Engineer: The target is ribosomal protein S5 from Vandammella animalimorsus, possibly a single domain of it: MGVTTIVQCKGRSYVTNSVGGQRARSTISACMAAARLGKKLLHKDFAGVQRIFDLDLPEHATRWEILSKGGAT

The starting binder is an antibody Fv, numbered sequentially along each chain: VH: QVQLVQSGAEVKKPGASVKLSCKASGYTFRYDTIHWVRQAPGQSLEWLGWINSYNGKTQYSQKFQDRVTITRDTSARTSYMELSSLRSGDTAVYFCARESLLGNIEALDYWGKGTLVTVSS VL: DIQMTQSPDSLAVSLGERATINCKSSQSLSLGGGRNSYLAWYQQKPGQPPKVLIYWGSIRASGVPDRFSASGSGTDFTLTISSLQAADVAVYYCHQYYSPRWTFGQGTKVEIK

Where does it sit?

Analyst: Across the target's strands and neighboring loops, beside a helix. The heavy chain meets target Ala47, Gln50, Trp64 and Leu67; the light chain meets Tyr14, Ile28, Cys31, Arg51 and His60. Every structure and outcome here comes from a computational model, not an assay.

Engineer: The first trial makes heavy-chain N104G and E106D, in CDR-H3. What do they replace?

Analyst: Asn104 grazes target Cys31 and Ala35, and Glu106 lies against target Trp64. The variant ranks worse than the starting design, with no reliable pose. Shortening both side chains may pull the loop out of reach.

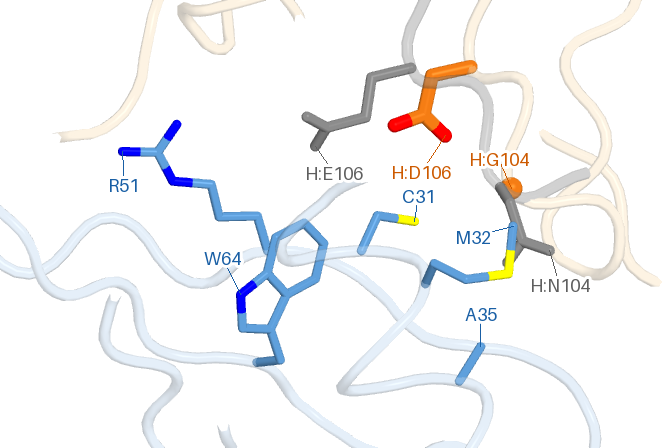
Heavy-chain N104G and E106D near target Cys31, Ala35 and Trp64, with old side chains gray, new ones orange and target residues blue. In every panel, a dashed line is a polar contact in that particular model; the text follows the consensus of the predictions, so the two can differ.

Engineer: What about heavy-chain N52D, L101G and L102D?

Analyst: Asn52 hydrogen-bonds to target Gln50, Leu101 rests against that same residue, and Leu102 brushes target Ala47. The predicted effect is negative, and the binder's placement becomes uncertain. Trading two leucines and an amide for glycine and two acids plausibly strips the cover from Gln50.

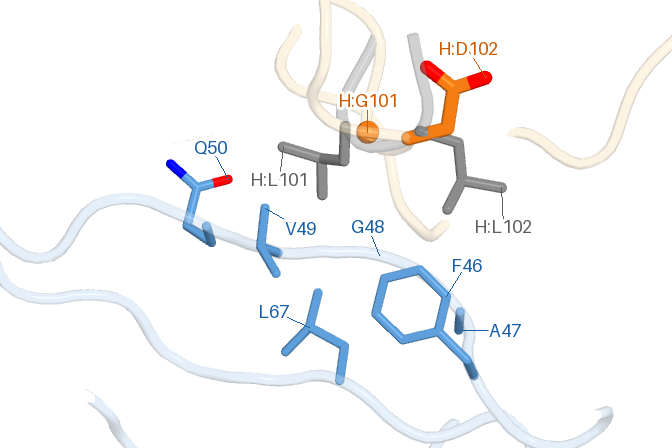
Heavy-chain L101G and L102D, overlaid on the earlier pose, near target Ala47, Val49 and Gln50.

Engineer: Next come heavy-chain L102N and light-chain G33D.

Analyst: Both positions make only glancing contact, Leu102 with target Ala47 and Gly33 with target Cys9 and Gly11. This scores below the incumbent, without a dependable pose. Polar groups may be costly to bury there, though neither substitution is isolated.

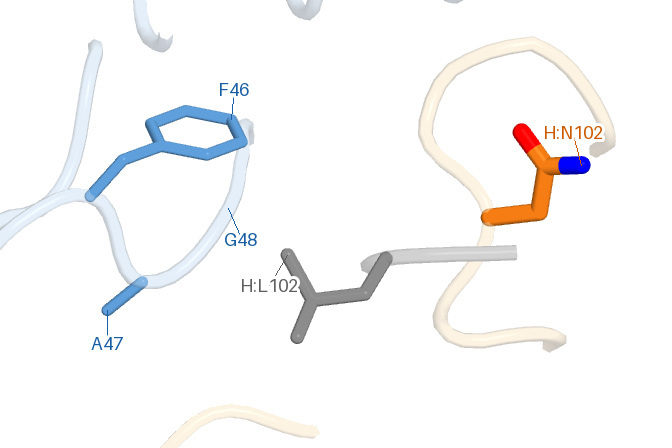
Heavy-chain L102N, overlaid on the earlier pose, beside target Phe46, Ala47 and Gly48.

Engineer: And heavy-chain Y31W with light-chain Y97I and Y98H?

Analyst: Tyr31 sits against target Ala47 and Leu67 and hydrogen-bonds to the backbone of target Ser68. The light-chain tyrosines bond to target Arg51 through their backbones. It is a predicted loss, with no trustworthy pose. Tryptophan lacks tyrosine's hydroxyl, which may matter, but any of the three could be responsible.

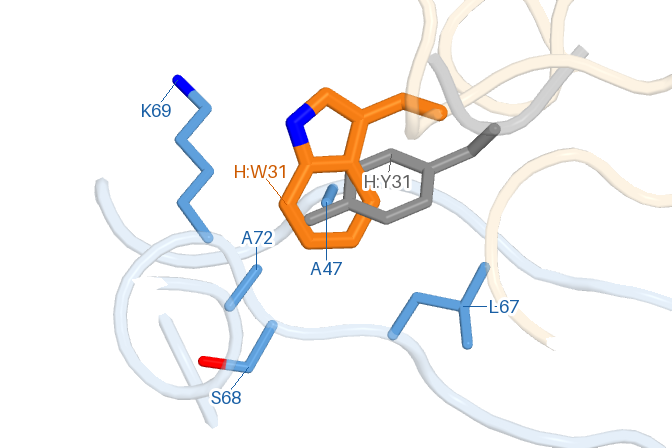
Heavy-chain Y31W near target Ala47, Leu67 and Ser68.

Engineer: How do light-chain G32P and G33L fare, in CDR-L1?

Analyst: Gly32 makes a backbone hydrogen bond to target His60, while Gly33 skims target Cys9 and Gly11. The pair ranks worse, and no clear pose emerges. This turn may need glycine's flexibility, which proline especially would restrict.

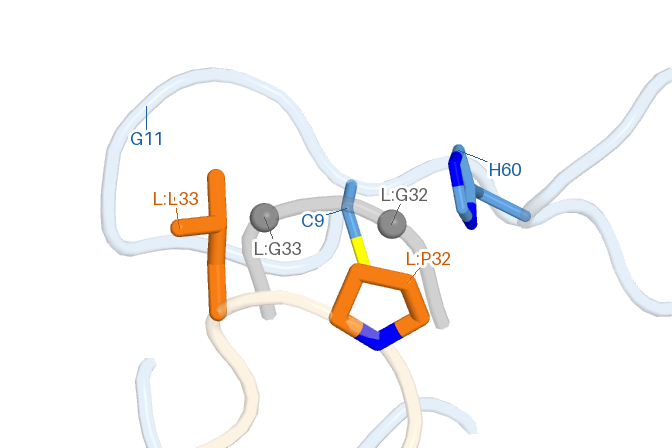
Light-chain G32P and G33L near target Cys9, Gly11 and His60.

Engineer: Take light-chain G32S, I59T and P100A.

Analyst: Gly32 has its bond to target His60, Ile59 just reaches target Ile28, and Pro100 leans on target Phe53. The variant scores below the incumbent and cannot be placed reliably. Losing proline's ring against the phenylalanine is one possible cause, and losing the glycine is another.

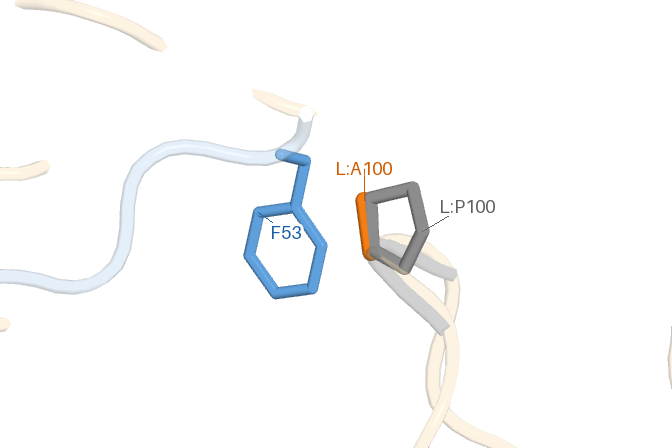
Light-chain P100A, overlaid on the earlier pose, beside target Phe53.

Engineer: What happens with light-chain N36Q, Y38W and S58Y?

Analyst: Asn36 hydrogen-bonds through its backbone to target Tyr14, and both touches target Ile28 and bonds to its backbone. Tyr38 only grazes target Ala30, Arg51 and Thr62, and Ser58 has no consistent contact. The predicted gain is large, so all three carry forward.

Gln36 keeps the Tyr14 bond, nestles against target Tyr14 and Ser29, and bonds to the Ala30 backbone. Trp38 packs against the three residues the tyrosine grazed, while Tyr58 takes over bonding to the Ile28 backbone. Nearby, light-chain Trp56 gains contact with target Ile28, although light-chain Leu31 loses target Thr62. The larger side chains seem to fill spare room while satisfying exposed backbone groups, but the credit belongs to the set.

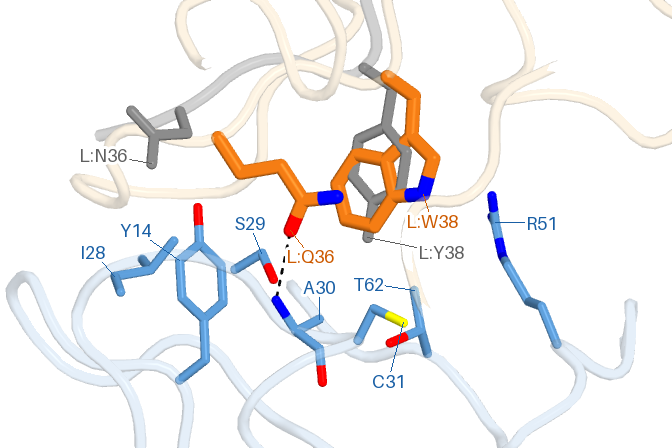
Light-chain N36Q and Y38W among target Tyr14, Ser29, Ala30, Arg51 and Thr62.

Engineer: On that incumbent, what of heavy-chain Y31H and light-chain Y58E?

Analyst: Here Tyr31 contacts target Ala47 and Lys69, and Tyr58 holds the backbone of target Ile28. The result ranks far worse, with no settled pose. Histidine offers less ring surface, and glutamate normally cannot donate a hydrogen bond as tyrosine does, so both contacts may suffer.

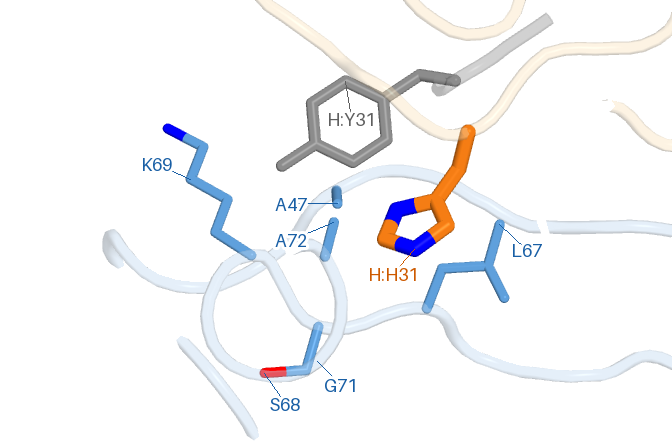
Heavy-chain Y31H, overlaid on the earlier pose, near target Ala47, Leu67 and Lys69.

Engineer: Then heavy-chain F29S and E99F, in CDR-H1 and CDR-H3.

Analyst: Neither Phe29 nor Glu99 touches the target consistently. The variant scores far above the incumbent and replaces it. Ser29 and Phe99 make no lasting contact either, so the contacts do not explain this. An indirect effect on the shape of the binder's loops is conceivable.

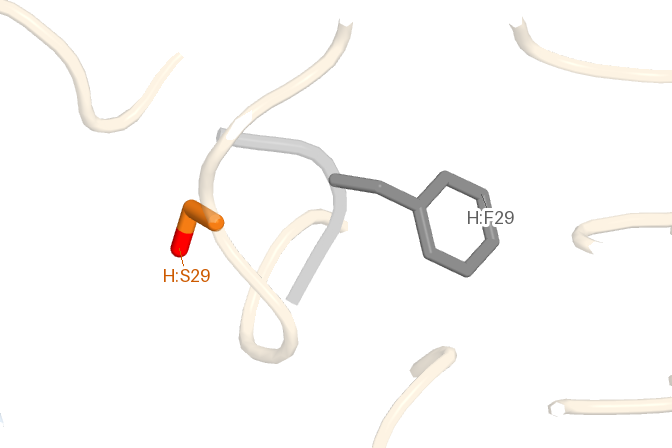
Heavy-chain F29S, with no target residue close enough to draw.

Engineer: What do heavy-chain L101F and light-chain Y97R and Y98R do?

Analyst: Leu101 lies on target Gln50, and both tyrosines make backbone bonds to target Arg51. The predicted effect is negative. The binder adopts a different pose, with Phe101 against target Thr5, Ile6 and Asn17 and neither new arginine in regular contact. Two positive charges near Arg51 may disfavor the original arrangement.

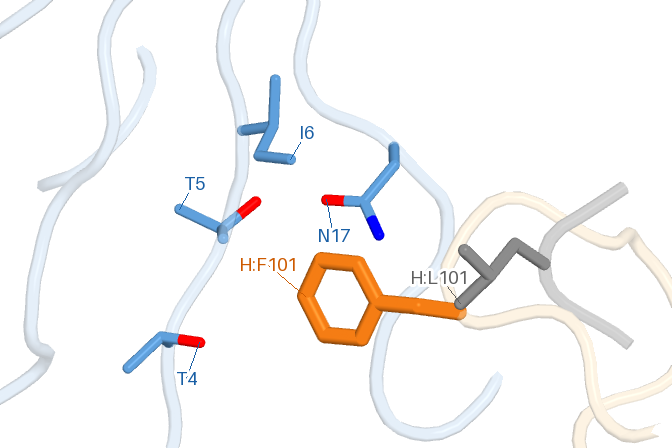
Heavy-chain L101F, with the old binder overlaid on the new pose, near target Thr5, Ile6 and Asn17.

Engineer: Consider heavy-chain Y31S and T33I with light-chain G32S.

Analyst: Tyr31 covers target Ala47 and Leu67 and hydrogen-bonds to target Gln50 and Ser68. Thr33 brushes Gln50, and Gly32 bonds to target His60. This is a large predicted loss. Ser31 retains only Ala47, touching it and bonding to its backbone, and Ile33 remains marginal. Light-chain Ser32 loses the His60 bond, while its neighbor Leu31 trades target Ala61 for Cys9. The missing ring and the disturbed turn could each contribute.

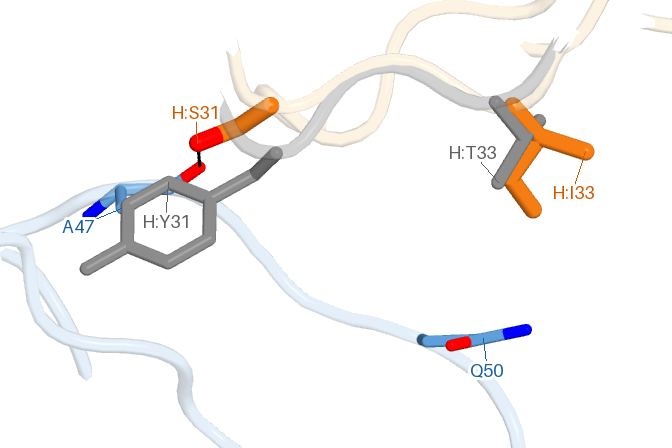
Heavy-chain Y31S and T33I, with the old binder overlaid on the new pose, near target Ala47 and Gln50.

Engineer: And light-chain Q36I alone?

Analyst: Gln36 fits against target Tyr14 and Ser29, bonding to Tyr14 and to the Ala30 backbone. Isoleucine ranks far worse and yields no credible pose. Its branched, nonpolar side chain cannot hydrogen-bond, which suggests this spot wants an amide, as both asparagine and glutamine provide.

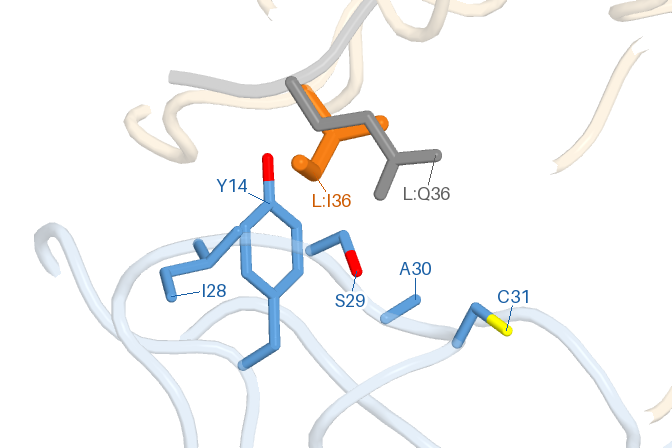
Light-chain Q36I, overlaid on the earlier pose, near target Tyr14, Ser29 and Ala30.

Engineer: What about light-chain G34N?

Analyst: Gly34 passes lightly over target Cys9, Gly11, Arg12 and Tyr14. The predicted effect is strongly negative, leaving the pose unresolved. There may be no room for a side chain here, so faint contact need not mean a position is free to change.

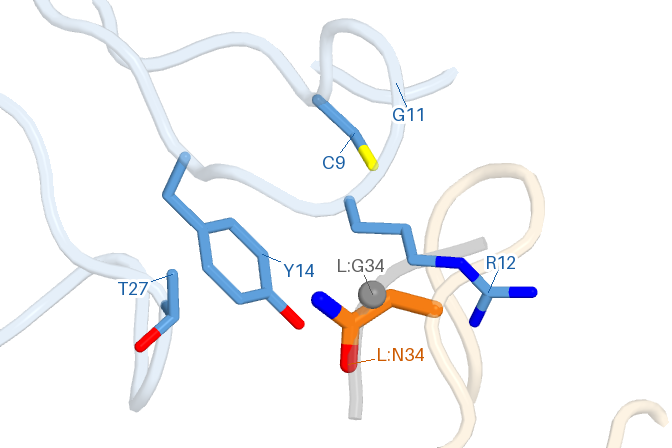
Light-chain G34N near target Cys9, Gly11, Arg12 and Tyr14.

Engineer: How about heavy-chain Y31I and E106L?

Analyst: Tyr31 has its contacts with target Ala47, Gln50, Leu67 and Ser68, and Glu106 rests against target Cys31 and Trp64. The pair scores far below the incumbent, with no convincing pose. Both substitutions remove polar tips, and nonpolar bulk apparently does not compensate.

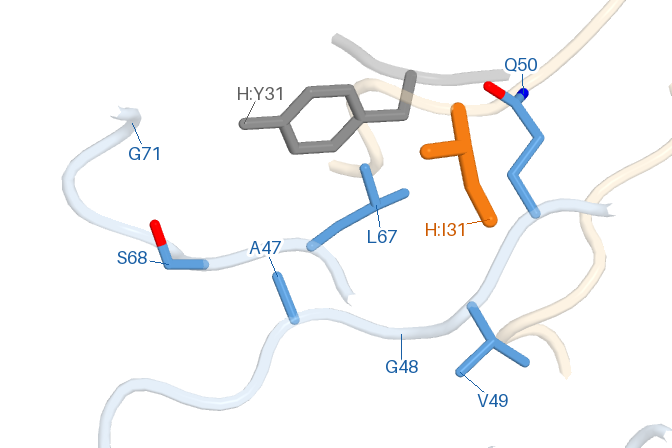
Heavy-chain Y31I, overlaid on the earlier pose, near target Ala47, Gln50, Leu67 and Ser68.

Engineer: What does light-chain Y98N do, in CDR-L3?

Analyst: Tyr98 hydrogen-bonds to target Arg51 through its backbone. Asparagine ranks better and joins the incumbent. Asn98 bonds to Arg51 with its side chain, probably because a compact amide oxygen is a good acceptor for arginine. Elsewhere, light-chain Leu31 gains target Cys9 and Tyr14, while light-chain Trp56 loses target Cys31.

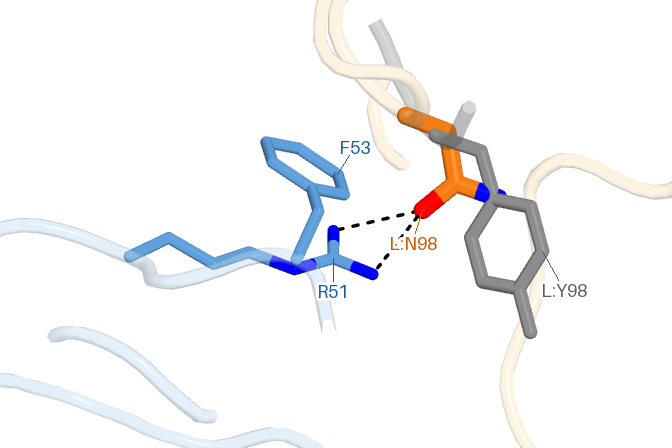
Light-chain Y98N beside target Arg51 and Phe53.

Engineer: And heavy-chain E106F?

Analyst: Glu106 now lies against target Cys31. Phenylalanine brings a large predicted loss, and the binder has no well-defined placement. Variants carrying aspartate or leucine here also rank worse, so the position may need glutamate's length and charge together, although no salt bridge is apparent.

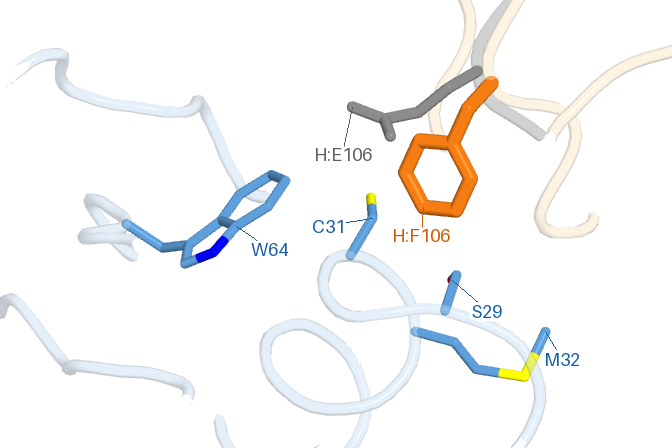
Heavy-chain E106F, overlaid on the earlier pose, near target Cys31, Met32 and Trp64.

Engineer: Which design ranks best overall?

Analyst: The one with heavy-chain F29S and E99F and light-chain N36Q, Y38W, S58Y and Y98N. It scores far above the start, and its interface is predicted with confidence: VH: QVQLVQSGAEVKKPGASVKLSCKASGYTSRYDTIHWVRQAPGQSLEWLGWINSYNGKTQYSQKFQDRVTITRDTSARTSYMELSSLRSGDTAVYFCARFSLLGNIEALDYWGKGTLVTVSS VL: DIQMTQSPDSLAVSLGERATINCKSSQSLSLGGGRQSWLAWYQQKPGQPPKVLIYWGYIRASGVPDRFSASGSGTDFTLTISSLQAADVAVYYCHQYNSPRWTFGQGTKVEIK

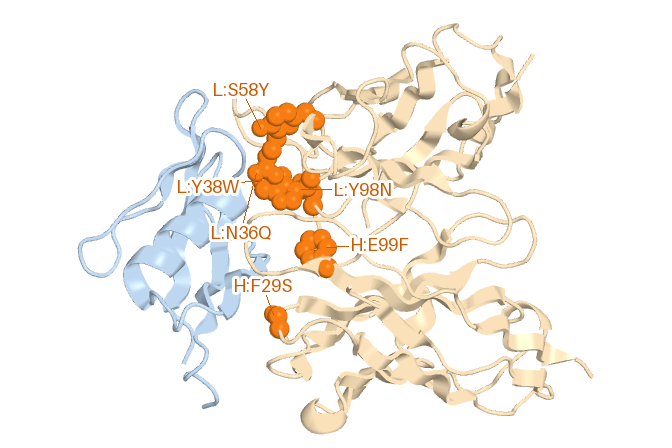
The whole final complex, with the target pale blue, the binder pale orange and side chains that differ from the start as orange spheres.

Engineer: So what does this target want from a binder?

Analyst: On the light chain, the predictions favor an amide at 36 for the target's Ala30 backbone, tryptophan at 38 over target Ala30, Arg51 and Thr62, and tyrosine at 58 for the Ile28 backbone. Asn98 suits target Arg51. Light-chain Leu31, Trp56 and Pro100 supply nonpolar packing, and the glycines at 32 to 34 appear worth keeping.

On the heavy chain, they favor Tyr31 against target Ala47, Asn52 and Leu101 around target Gln50, and Glu106 beside target Cys31. The final model also has heavy-chain Tyr54 bonding to the target backbone around Lys69, and heavy-chain Lys57 in a salt bridge with target Glu65. Heavy-chain Ser29 and Phe99 are favored as a pair, for reasons unknown.

The clearest things to avoid are nonpolar replacements for light-chain Gln36 or heavy-chain Glu106, and added bulk at light-chain Gly34. Replacing heavy-chain Tyr31 or putting positive charge near target Arg51 also looks unfavorable, though that evidence comes only from combined substitutions.